# Substitutions in a nanobody against a cupin domain protein

The target, a cupin domain-containing protein from Mycobacteriaceae: MLVEKNPTTGRTVDLLGFAIEFLTPLDDDDQDFATMRGRIPAGGYIPLHAHDETESFLLESGSLQVLRIDADDNHQWVTAQPGDYVHIPNNVPHALHNPGTTDAVQLIGGTPRLARFLRDAATPDDAPVEWSFADGAARMQQTAERYGYWLASPAENQRYGITL

The starting nanobody: QVQLVESGGGLVQAGGSLRLSCAASGFTYRILTMRWYRQAPGKEREWVAAIDSDDSETYYADSVKGRFTISRDNAKNTVYLQMNSLKPEDTAVYYCNVHPLLRSARIQQYWGQGTQVTVSA

Folding the sequences together gives this model.
Amino acid sequence: MLVEKNPTTGRTVDLLGFAIEFLTPLDDDDQDFATMRGRIPAGGYIPLHAHDETESFLLESGSLQVLRIDADDNHQWVTAQPGDYVHIPNNVPHALHNPGTTDAVQLIGGTPRLARFLRDAATPDDAPVEWSFADGAARMQQTAERYGYWLASPAENQRYGITL
Amino acid sequence: QVQLVESGGGLVQAGGSLRLSCAASGFTYRILTMRWYRQAPGKEREWVAAIDSDDSETYYADSVKGRFTISRDNAKNTVYLQMNSLKPEDTAVYYCNVHPLLRSARIQQYWGQGTQVTVSA
């Protein structure tokens, strides 16, 4: 079906405790846009990072804060409510925080390359039972290096109150 | 024009020491993090060490921890890698990497051209 209401691939991955559902195909080279649905658990953080791919999201439910950093390294956490649309230009550093008591659910739009990054950085389907947070963080770092993405260090994240 | 120039590489016997430098020029904005990477022939580039923008925190790959020390001189916009107790496995081209925050409030990644380190048995 080329036109579909509420499409899904049925594929969901775990990214350091966050669930990412892929709504558009990952392996279709003819696609130039990707959509995903993300769930950030209560109190969760997506650490500070930047990438060449522009992304946007619509907050479907819950509450979400977005970290904005200016050129002088001043920062502000900007709150998004359900129905708000957030646009993140290419290479703009950003982090997310769910300050609420329920999941924050976001509909994410971006490039197919960004979606493939999320798949590649996620917990492998065949991860051993003892797969740790440290294992996930290492995979994220290695994947980000391959894609040319910038991830802030633990100390850089700590500067903005982000503990991993 | 932003430029990164690594130096200090060379040939050294196992157990020896080298000090790498990476001088950054053309920057008019704050550098958030400075990193060293290395790449051996036929292998993927791997992260070695990082130092944050205020040089209060340093981080090391397990393979170099206790042997290598990263430091920076912000007045000279230079990052250093002191490499002690070198092993043949440390043989690689070493690259510095910086992610400055531009005036547009965007991060841009810069890589040096690399400096060869060869550790003979």
């Amino acid at each position: 079906m080329l036109v579909e209401k509420n499409p899904t691939t049925g594929r969901t991955v775990d990214l350091l405790g966050f669930a990412i559902e892929f709504l558009t195909p990952l392996d279709d080279d003819d696609q130039d846009f990707a959509t995903m649905r993300g769930r950030i658990p209560a109190g969760g953080y997506i650490p500070l990072h930047a990438h060449d791919e522009t992304e946007s999201f619509l907050l479907e439910s819950g509450s979400l804060q977005v970290l904005r950093i200016d050129a002088d390294d001043n920062h502000q956490w900007v709150t998004a409510q359900p129905g708000d649309y957030v646009h993140i230009p290419n290479n703009v550093p950003h982090a997310l925080h769910n300050p609420g008591t329920t999941d924050a659910v976001q509909l994410i739009g971006g490039t197919p390359r960004l979606a493939r990054f999320l798949r590649d950085a996620a917990t492998p389907d065949d991860a051993p039972v003892e797969w740790s947070f440290a294992d996930g963080a290492a995979r994220m770092q290695q994947t980000a290096e391959r894609y040319g993405y910038w991830l802030a260090s633990p100390a850089e994240n700590q500067r903005y109150g982000i503990t991993l | 024009q932003v430029q990164l120039v690594e130096s200090g590489g060379g040939l050294v016997q196992a157990g020896g020491s080298l000090r790498l430098s990476c001088a950054a020029s053309g920057f008019t904005y704050r550098i958030l993090t400075m990193r060293w990477y290395r790449q051996a022939p036929g292998k993927e580039r791997e992260w070695v060490a990082a130092i944050d923008s205020d040089d209060s925190e340093t981080y090391y790959a397990d393979s170099v921890k206790g042997r290598f020390t990263i430091s920076r001189d912000n007045a000279k916009n230079t990052v250093y890698l002191q490499m002690n107790s070198l092993k043949p496995e440390d043989t690689a081209v070493y690259y510095c990497n910086v992610h400055p925050l531009l005036r547009s409030a965007r991060i841009q990644q810069y890589w040096g051209q690399g400096t060869q380190v060869t550790v003979s048995a």

The nanobody's CDR3 loop lies against the target's Ile69, Ala71, Asn90, Asn91, Pro93 and Trp150. CDR1 reaches target Asp73 and Trp150, and CDR2 meets target Ser153 to Ala155. Numbering is sequential along each chain, not by an antibody scheme.

Every structure here is modelled, and each substitution's effect is inferred from computation, not measurement. Each design modifies the reference, the best sequence so far, and is compared with it. Substituted residues always belong to the nanobody.

## Design 1: Ser30, Tyr99 and Leu105

Arg30 forms a salt bridge with target Asp73, His99 rests on target Trp150, and Ala105 grazes target Ile69. What happens with serine, tyrosine and leucine in their respective places?

Prediction: The combination is strongly deleterious, and no reliable complex emerges. Losing the salt bridge may matter, but so may crowding from the larger side chains.

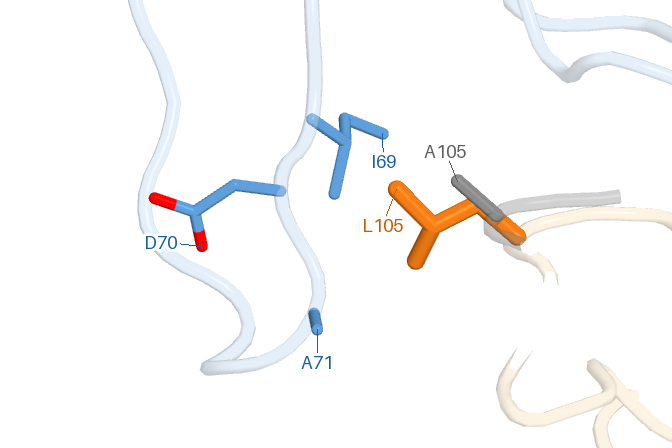
Leucine in place of Ala105 near Ile69, Asp70 and Ala71, with the old side chain gray, the new one orange and target residues blue. Each close-up shows one of several predicted models, with close polar atoms joined by dashes; only those that persist from model to model count as bonds in the text.

## Design 2: Ala52, Gly105 and Tyr106

Asp52 and Ala105 only brush the target, while Arg106 hydrogen-bonds to target Asn90's backbone and lies against Asn91. How do alanine in place of Asp52, glycine in place of Ala105 and tyrosine in place of Arg106 fare?

Prediction: Together they are strongly deleterious, leaving the binding mode uncertain. Tyrosine may be unable to reproduce arginine's long, flexible reach to the backbone.

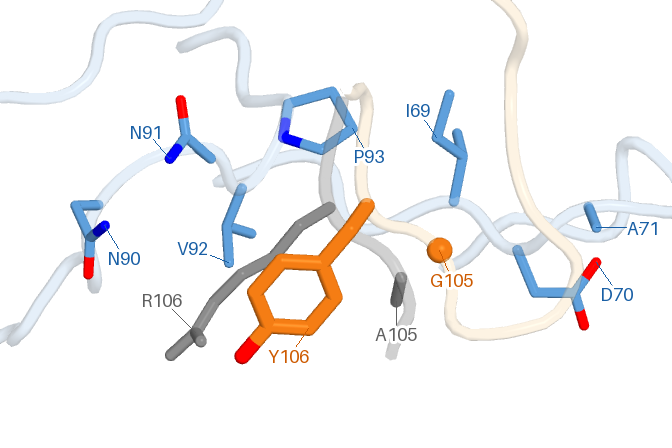
Tyrosine in place of Arg106 and glycine in place of Ala105, with target Ile69 to Ala71 and Asn90 to Pro93.

## Design 3: Phe30 and His59

Arg30 pairs with target Asp73 but also sits near the like charge of target Arg159. Tyr59 leans on target Ser153 and Pro154. What about phenylalanine in place of Arg30 and histidine in place of Tyr59?

Prediction: This pair is strongly deleterious and yields no dependable placement. Removing the repulsion may not repay the lost salt bridge, although His59 could also be responsible.

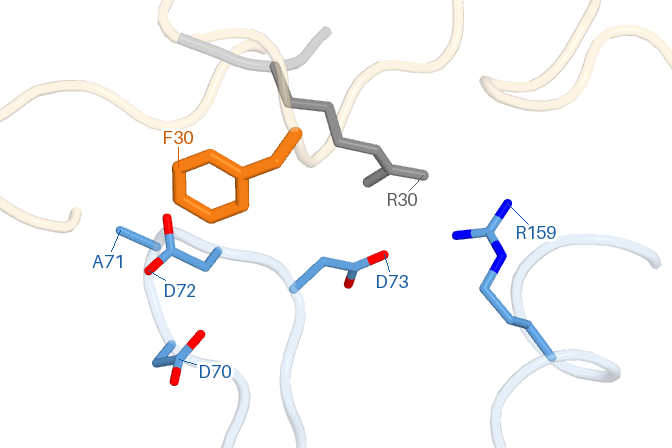
Phenylalanine in place of Arg30, overlaid on the reference pose near target Asp73 and Arg159.

## Design 4: Trp106 and Thr107

Beside Arg106 and its bond to target Asn90, Ile107 makes a backbone-to-backbone hydrogen bond with target Asn91 and contacts Pro93 and Trp150. What follows from tryptophan in place of Arg106 and threonine in place of Ile107?

Prediction: The effect is strongly deleterious, with no trustworthy structure. Threonine's hydroxyl may suit the nonpolar patch poorly, and arginine's hydrogen-bonding tip is gone too.

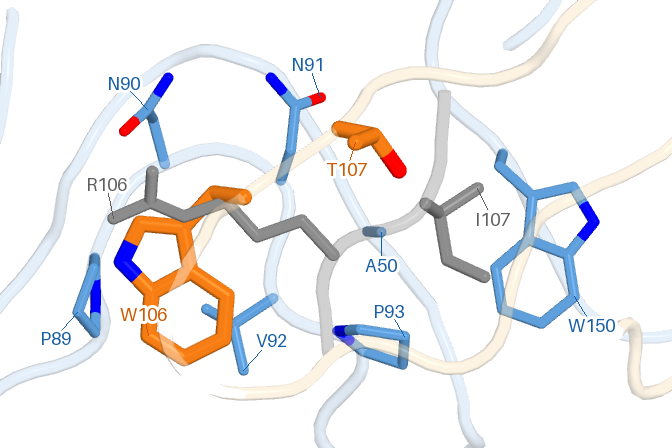
Tryptophan in place of Arg106 and threonine in place of Ile107, with target Asn90, Asn91, Pro93 and Trp150.

## Design 5: Val52, Gln53 and Tyr107

Asp52 and Ser53 skim target Glu156, and Ile107 sits against target Pro93 and Trp150. What if valine, glutamine and tyrosine take their respective places?

Prediction: The set is strongly deleterious, and docking becomes uncertain. Tyrosine may be too large at 107, though the CDR2 substitutions cannot be excluded.

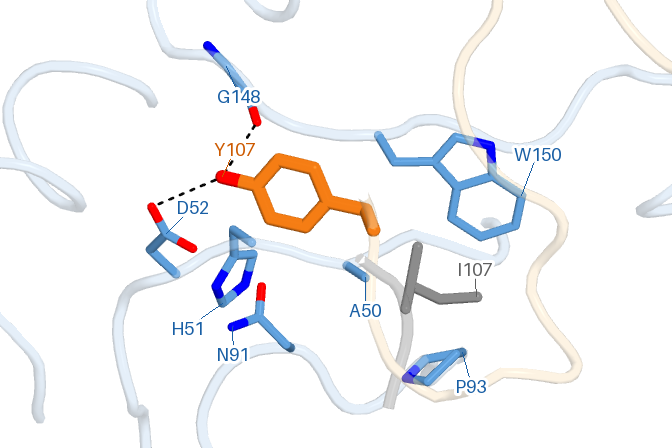
Tyrosine in place of Ile107, with target Ala50, Asn91, Pro93 and Trp150.

## Design 6: Tyr52, Asn105 and Val107

Asp52 and Ala105 make only glancing contacts, whereas Ile107 touches target Asn91, Pro93 and Trp150. How do tyrosine in place of Asp52, asparagine in place of Ala105 and valine in place of Ile107 perform?

Prediction: The trio is strongly beneficial and becomes the reference. Tyr52 hydrogen-bonds to target Gln141 and the Leu151 backbone, and lies against Leu151 and Ser153. Asn105 meets target Asp70, while Val107 keeps isoleucine's contacts and adds target Ala50. Nanobody Tyr37 also gains a bond to target Glu145's backbone. The broader interface plausibly explains the gain, but no single substitution can claim it.

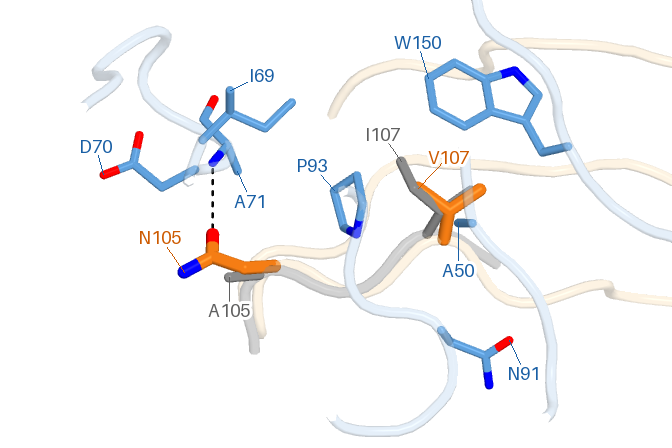
Valine in place of Ile107 and asparagine in place of Ala105, with target Ala50, Ile69 to Ala71, Pro93 and Trp150.

## Design 7: Ser52 and Gly105

Tyr52 bonds to target Gln141 and Leu151, and Asn105 rests on target Asp70. What do serine in place of Tyr52 and glycine in place of Asn105 do?

Prediction: They are deleterious. Both new residues scarcely reach the target. Nanobody Thr33 and Ser53 gain hydrogen bonds, but these apparently cannot make up for the lost side chains.

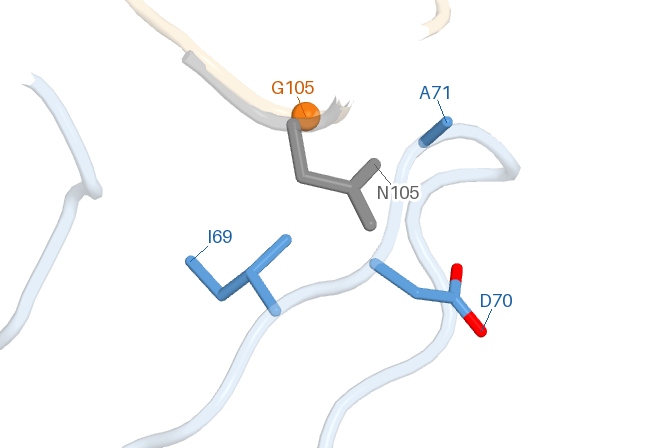
Glycine in place of Asn105, with target Ile69, Asp70 and Ala71.

## Design 8: Phe99

His99 lies against target Trp150. What is the effect of phenylalanine in place of His99?

Prediction: This lone substitution is strongly deleterious. Phe99 contacts target Tyr149 as well as Trp150, yet nanobody Arg35 and Tyr37 lose contacts with target Glu145, and Tyr52 loses its bond to target Gln141. The larger, nonpolar ring may shift the nanobody away from that helix.

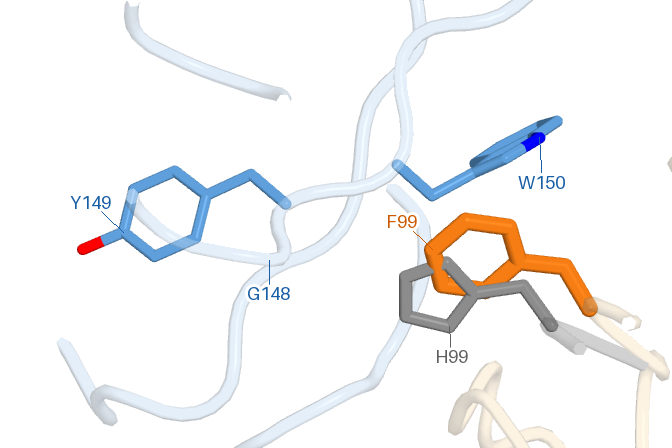
Phenylalanine in place of His99, with target Gly148, Tyr149 and Trp150.

## Design 9: Ser32, Ser59 and Glu105

Leu32 touches target Trp150, Tyr59 now touches target Gln141, and Asn105 touches target Asp70. What comes of serine in place of both Leu32 and Tyr59, with glutamate in place of Asn105?

Prediction: The result is strongly deleterious, without a credible complex. The serines offer less packing surface, and glutamate may be repelled by target Asp70.

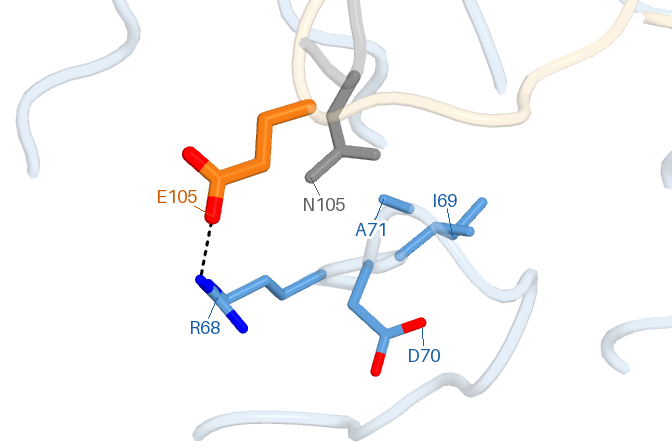
Glutamate in place of Asn105, with target Arg68 to Ala71.

## Design 10: Lys59, Ala101 and Ile107

Tyr59 rests on target Gln141, Leu101 on target Ala71, and Val107 on target Ala50, Pro93 and Trp150. How does the design fare with lysine, alanine and isoleucine in their respective places?

Prediction: These substitutions are strongly deleterious, and no arrangement is convincing. Isoleucine fits at 107 in the starting complex, so suspicion leans toward the other two, without proof.

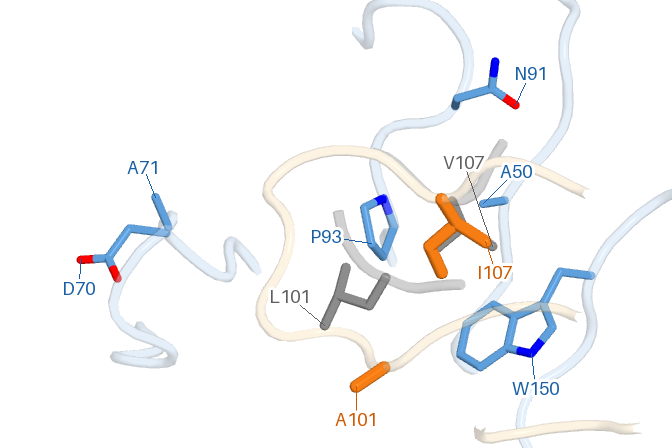
Isoleucine in place of Val107 and alanine in place of Leu101, with target Ala50, Ala71, Pro93 and Trp150.

## Design 11: Tyr105

Asn105 sits against target Asp70. What happens with tyrosine in place of Asn105?

Prediction: The substitution is about neutral, so the reference stands. Tyr105 spreads over target Ile69, Asp70 and Ala71, while nanobody Leu101 loses contact with Ala71. The position seems to have room for a ring, with gains and losses roughly cancelling.

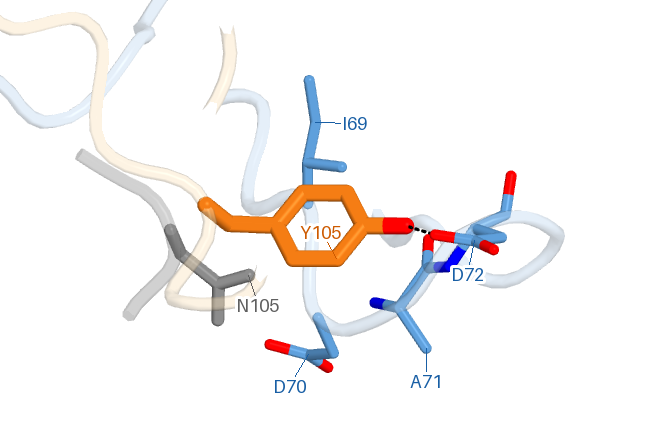
Tyrosine in place of Asn105, with target Ile69 to Asp72.

## Design 12: Pro101

Leu101 contacts target Ala71. What about proline in place of Leu101?

Prediction: Proline is strongly deleterious, leaving no reliable pose. Design 11 loses the same contact without penalty, so the likelier cause is that proline's constrained backbone distorts CDR3.

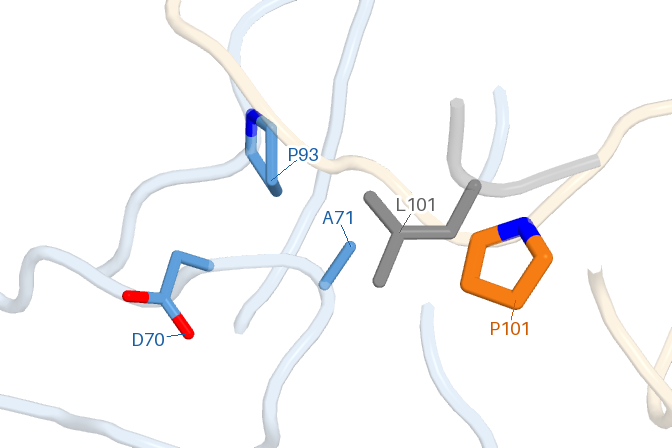
Proline in place of Leu101, overlaid on the reference pose near target Asp70, Ala71 and Pro93.

## Design 13: Gly103, Leu105 and Gly109

Arg103 grazes target Ala71 and Asp72, Asn105 meets target Asp70, and Gln109 lies on target Gly148. What results from glycine in place of both Arg103 and Gln109, with leucine in place of Asn105?

Prediction: The combination is strongly deleterious, and the nanobody's position is unresolved. Two glycines may make CDR3 too flexible, though leucine's part is unknown.

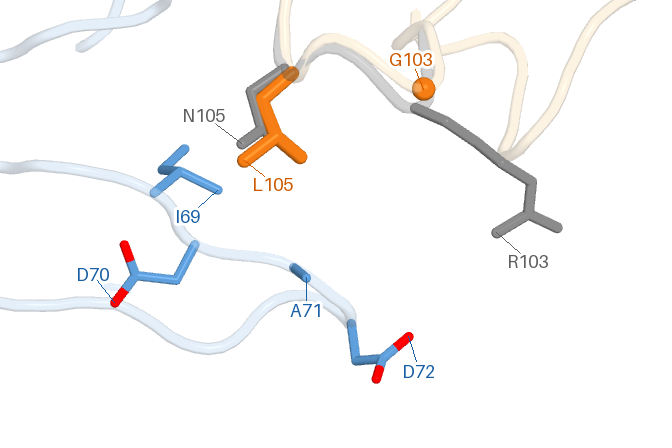
Leucine in place of Asn105 and glycine in place of Arg103, with target Ile69 to Asp72.

## Design 14: Val53

Ser53 has no consistent contact with the target. What does valine in place of Ser53 do?

Prediction: It is beneficial, and this design becomes the reference. Val53 makes no lasting contact either, and nanobody Arg35 loses some packing against target Glu145. The contacts do not explain the gain.

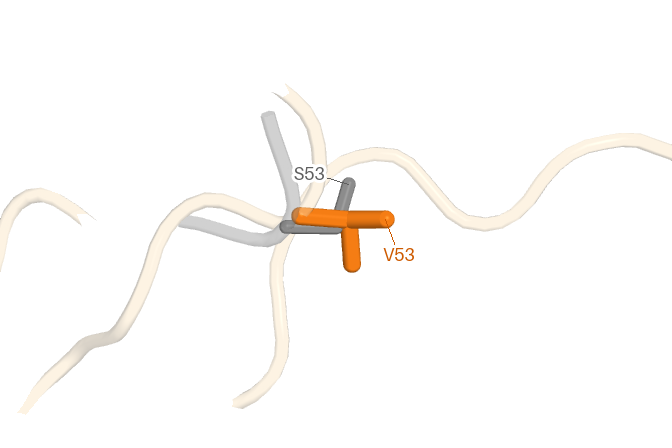
Valine in place of Ser53, with no target residue near enough to draw.

## Design 15: Val100 and Glu108

Pro100 makes no persistent target contact, and Gln108 just brushes target Asn91. How do valine in place of Pro100 and glutamate in place of Gln108 compare?

Prediction: The pair is beneficial and is carried forward. Glu108 hydrogen-bonds to target Asn91, while Val100 stays off the target. Nanobody Asn105 gains packing on target Ile69, and both it and Leu101 lose contacts with Ala71. The new bond may help, as may releasing proline's backbone constraint.

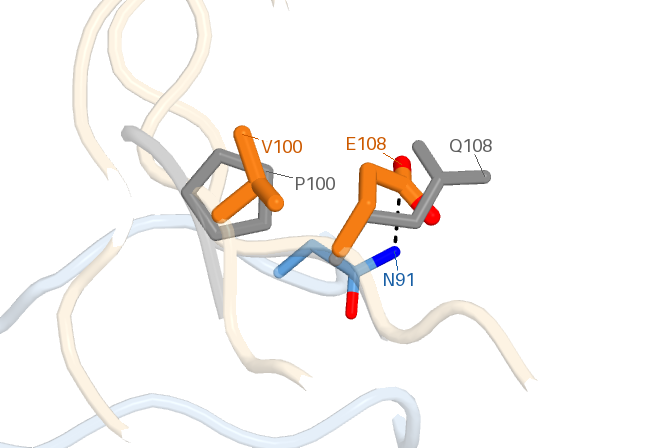
Glutamate in place of Gln108 and valine in place of Pro100, with target Asn91.

## What this target wants

Design 15 is the best overall, with a confidently modelled interface predicted to be far better than the starting one. It carries Tyr52, Val53, Val100, Asn105, Val107 and Glu108.

Its sequence: QVQLVESGGGLVQAGGSLRLSCAASGFTYRILTMRWYRQAPGKEREWVAAIYVDDSETYYADSVKGRFTISRDNAKNTVYLQMNSLKPEDTAVYYCNVHVLLRSNRVEQYWGQGTQVTVSA

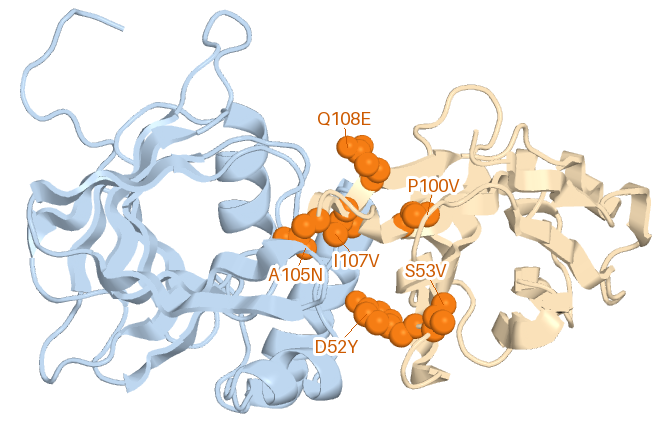
The whole final complex, with the target pale blue, the nanobody pale orange and side chains differing from the start as orange spheres.

The predictions favor covering target Trp150 with Leu32, His99 and a compact aliphatic residue at 107. Histidine suits 99, where it also hydrogen-bonds to target Gly148's backbone. Around target Asn90 and Asn91, they favor polar partners: Arg106, Glu108 and the backbone of 107.

At the target's Gln141 to Glu145 helix, the favored design combines hydrogen-bonding rings, Tyr37 and Tyr52, with packing from Trp47 and Tyr59. Arg35 forms a salt bridge with target Glu145, as Arg30 does with target Asp73. Position 105 accepts asparagine or tyrosine, and valine is preferred over serine at 53.

The clearest things to avoid are phenylalanine at 99 and proline at 101. Replacing Arg30, Tyr59 or Arg106, or adding glycines to CDR3, is also disfavored, though that evidence comes only from combined substitutions.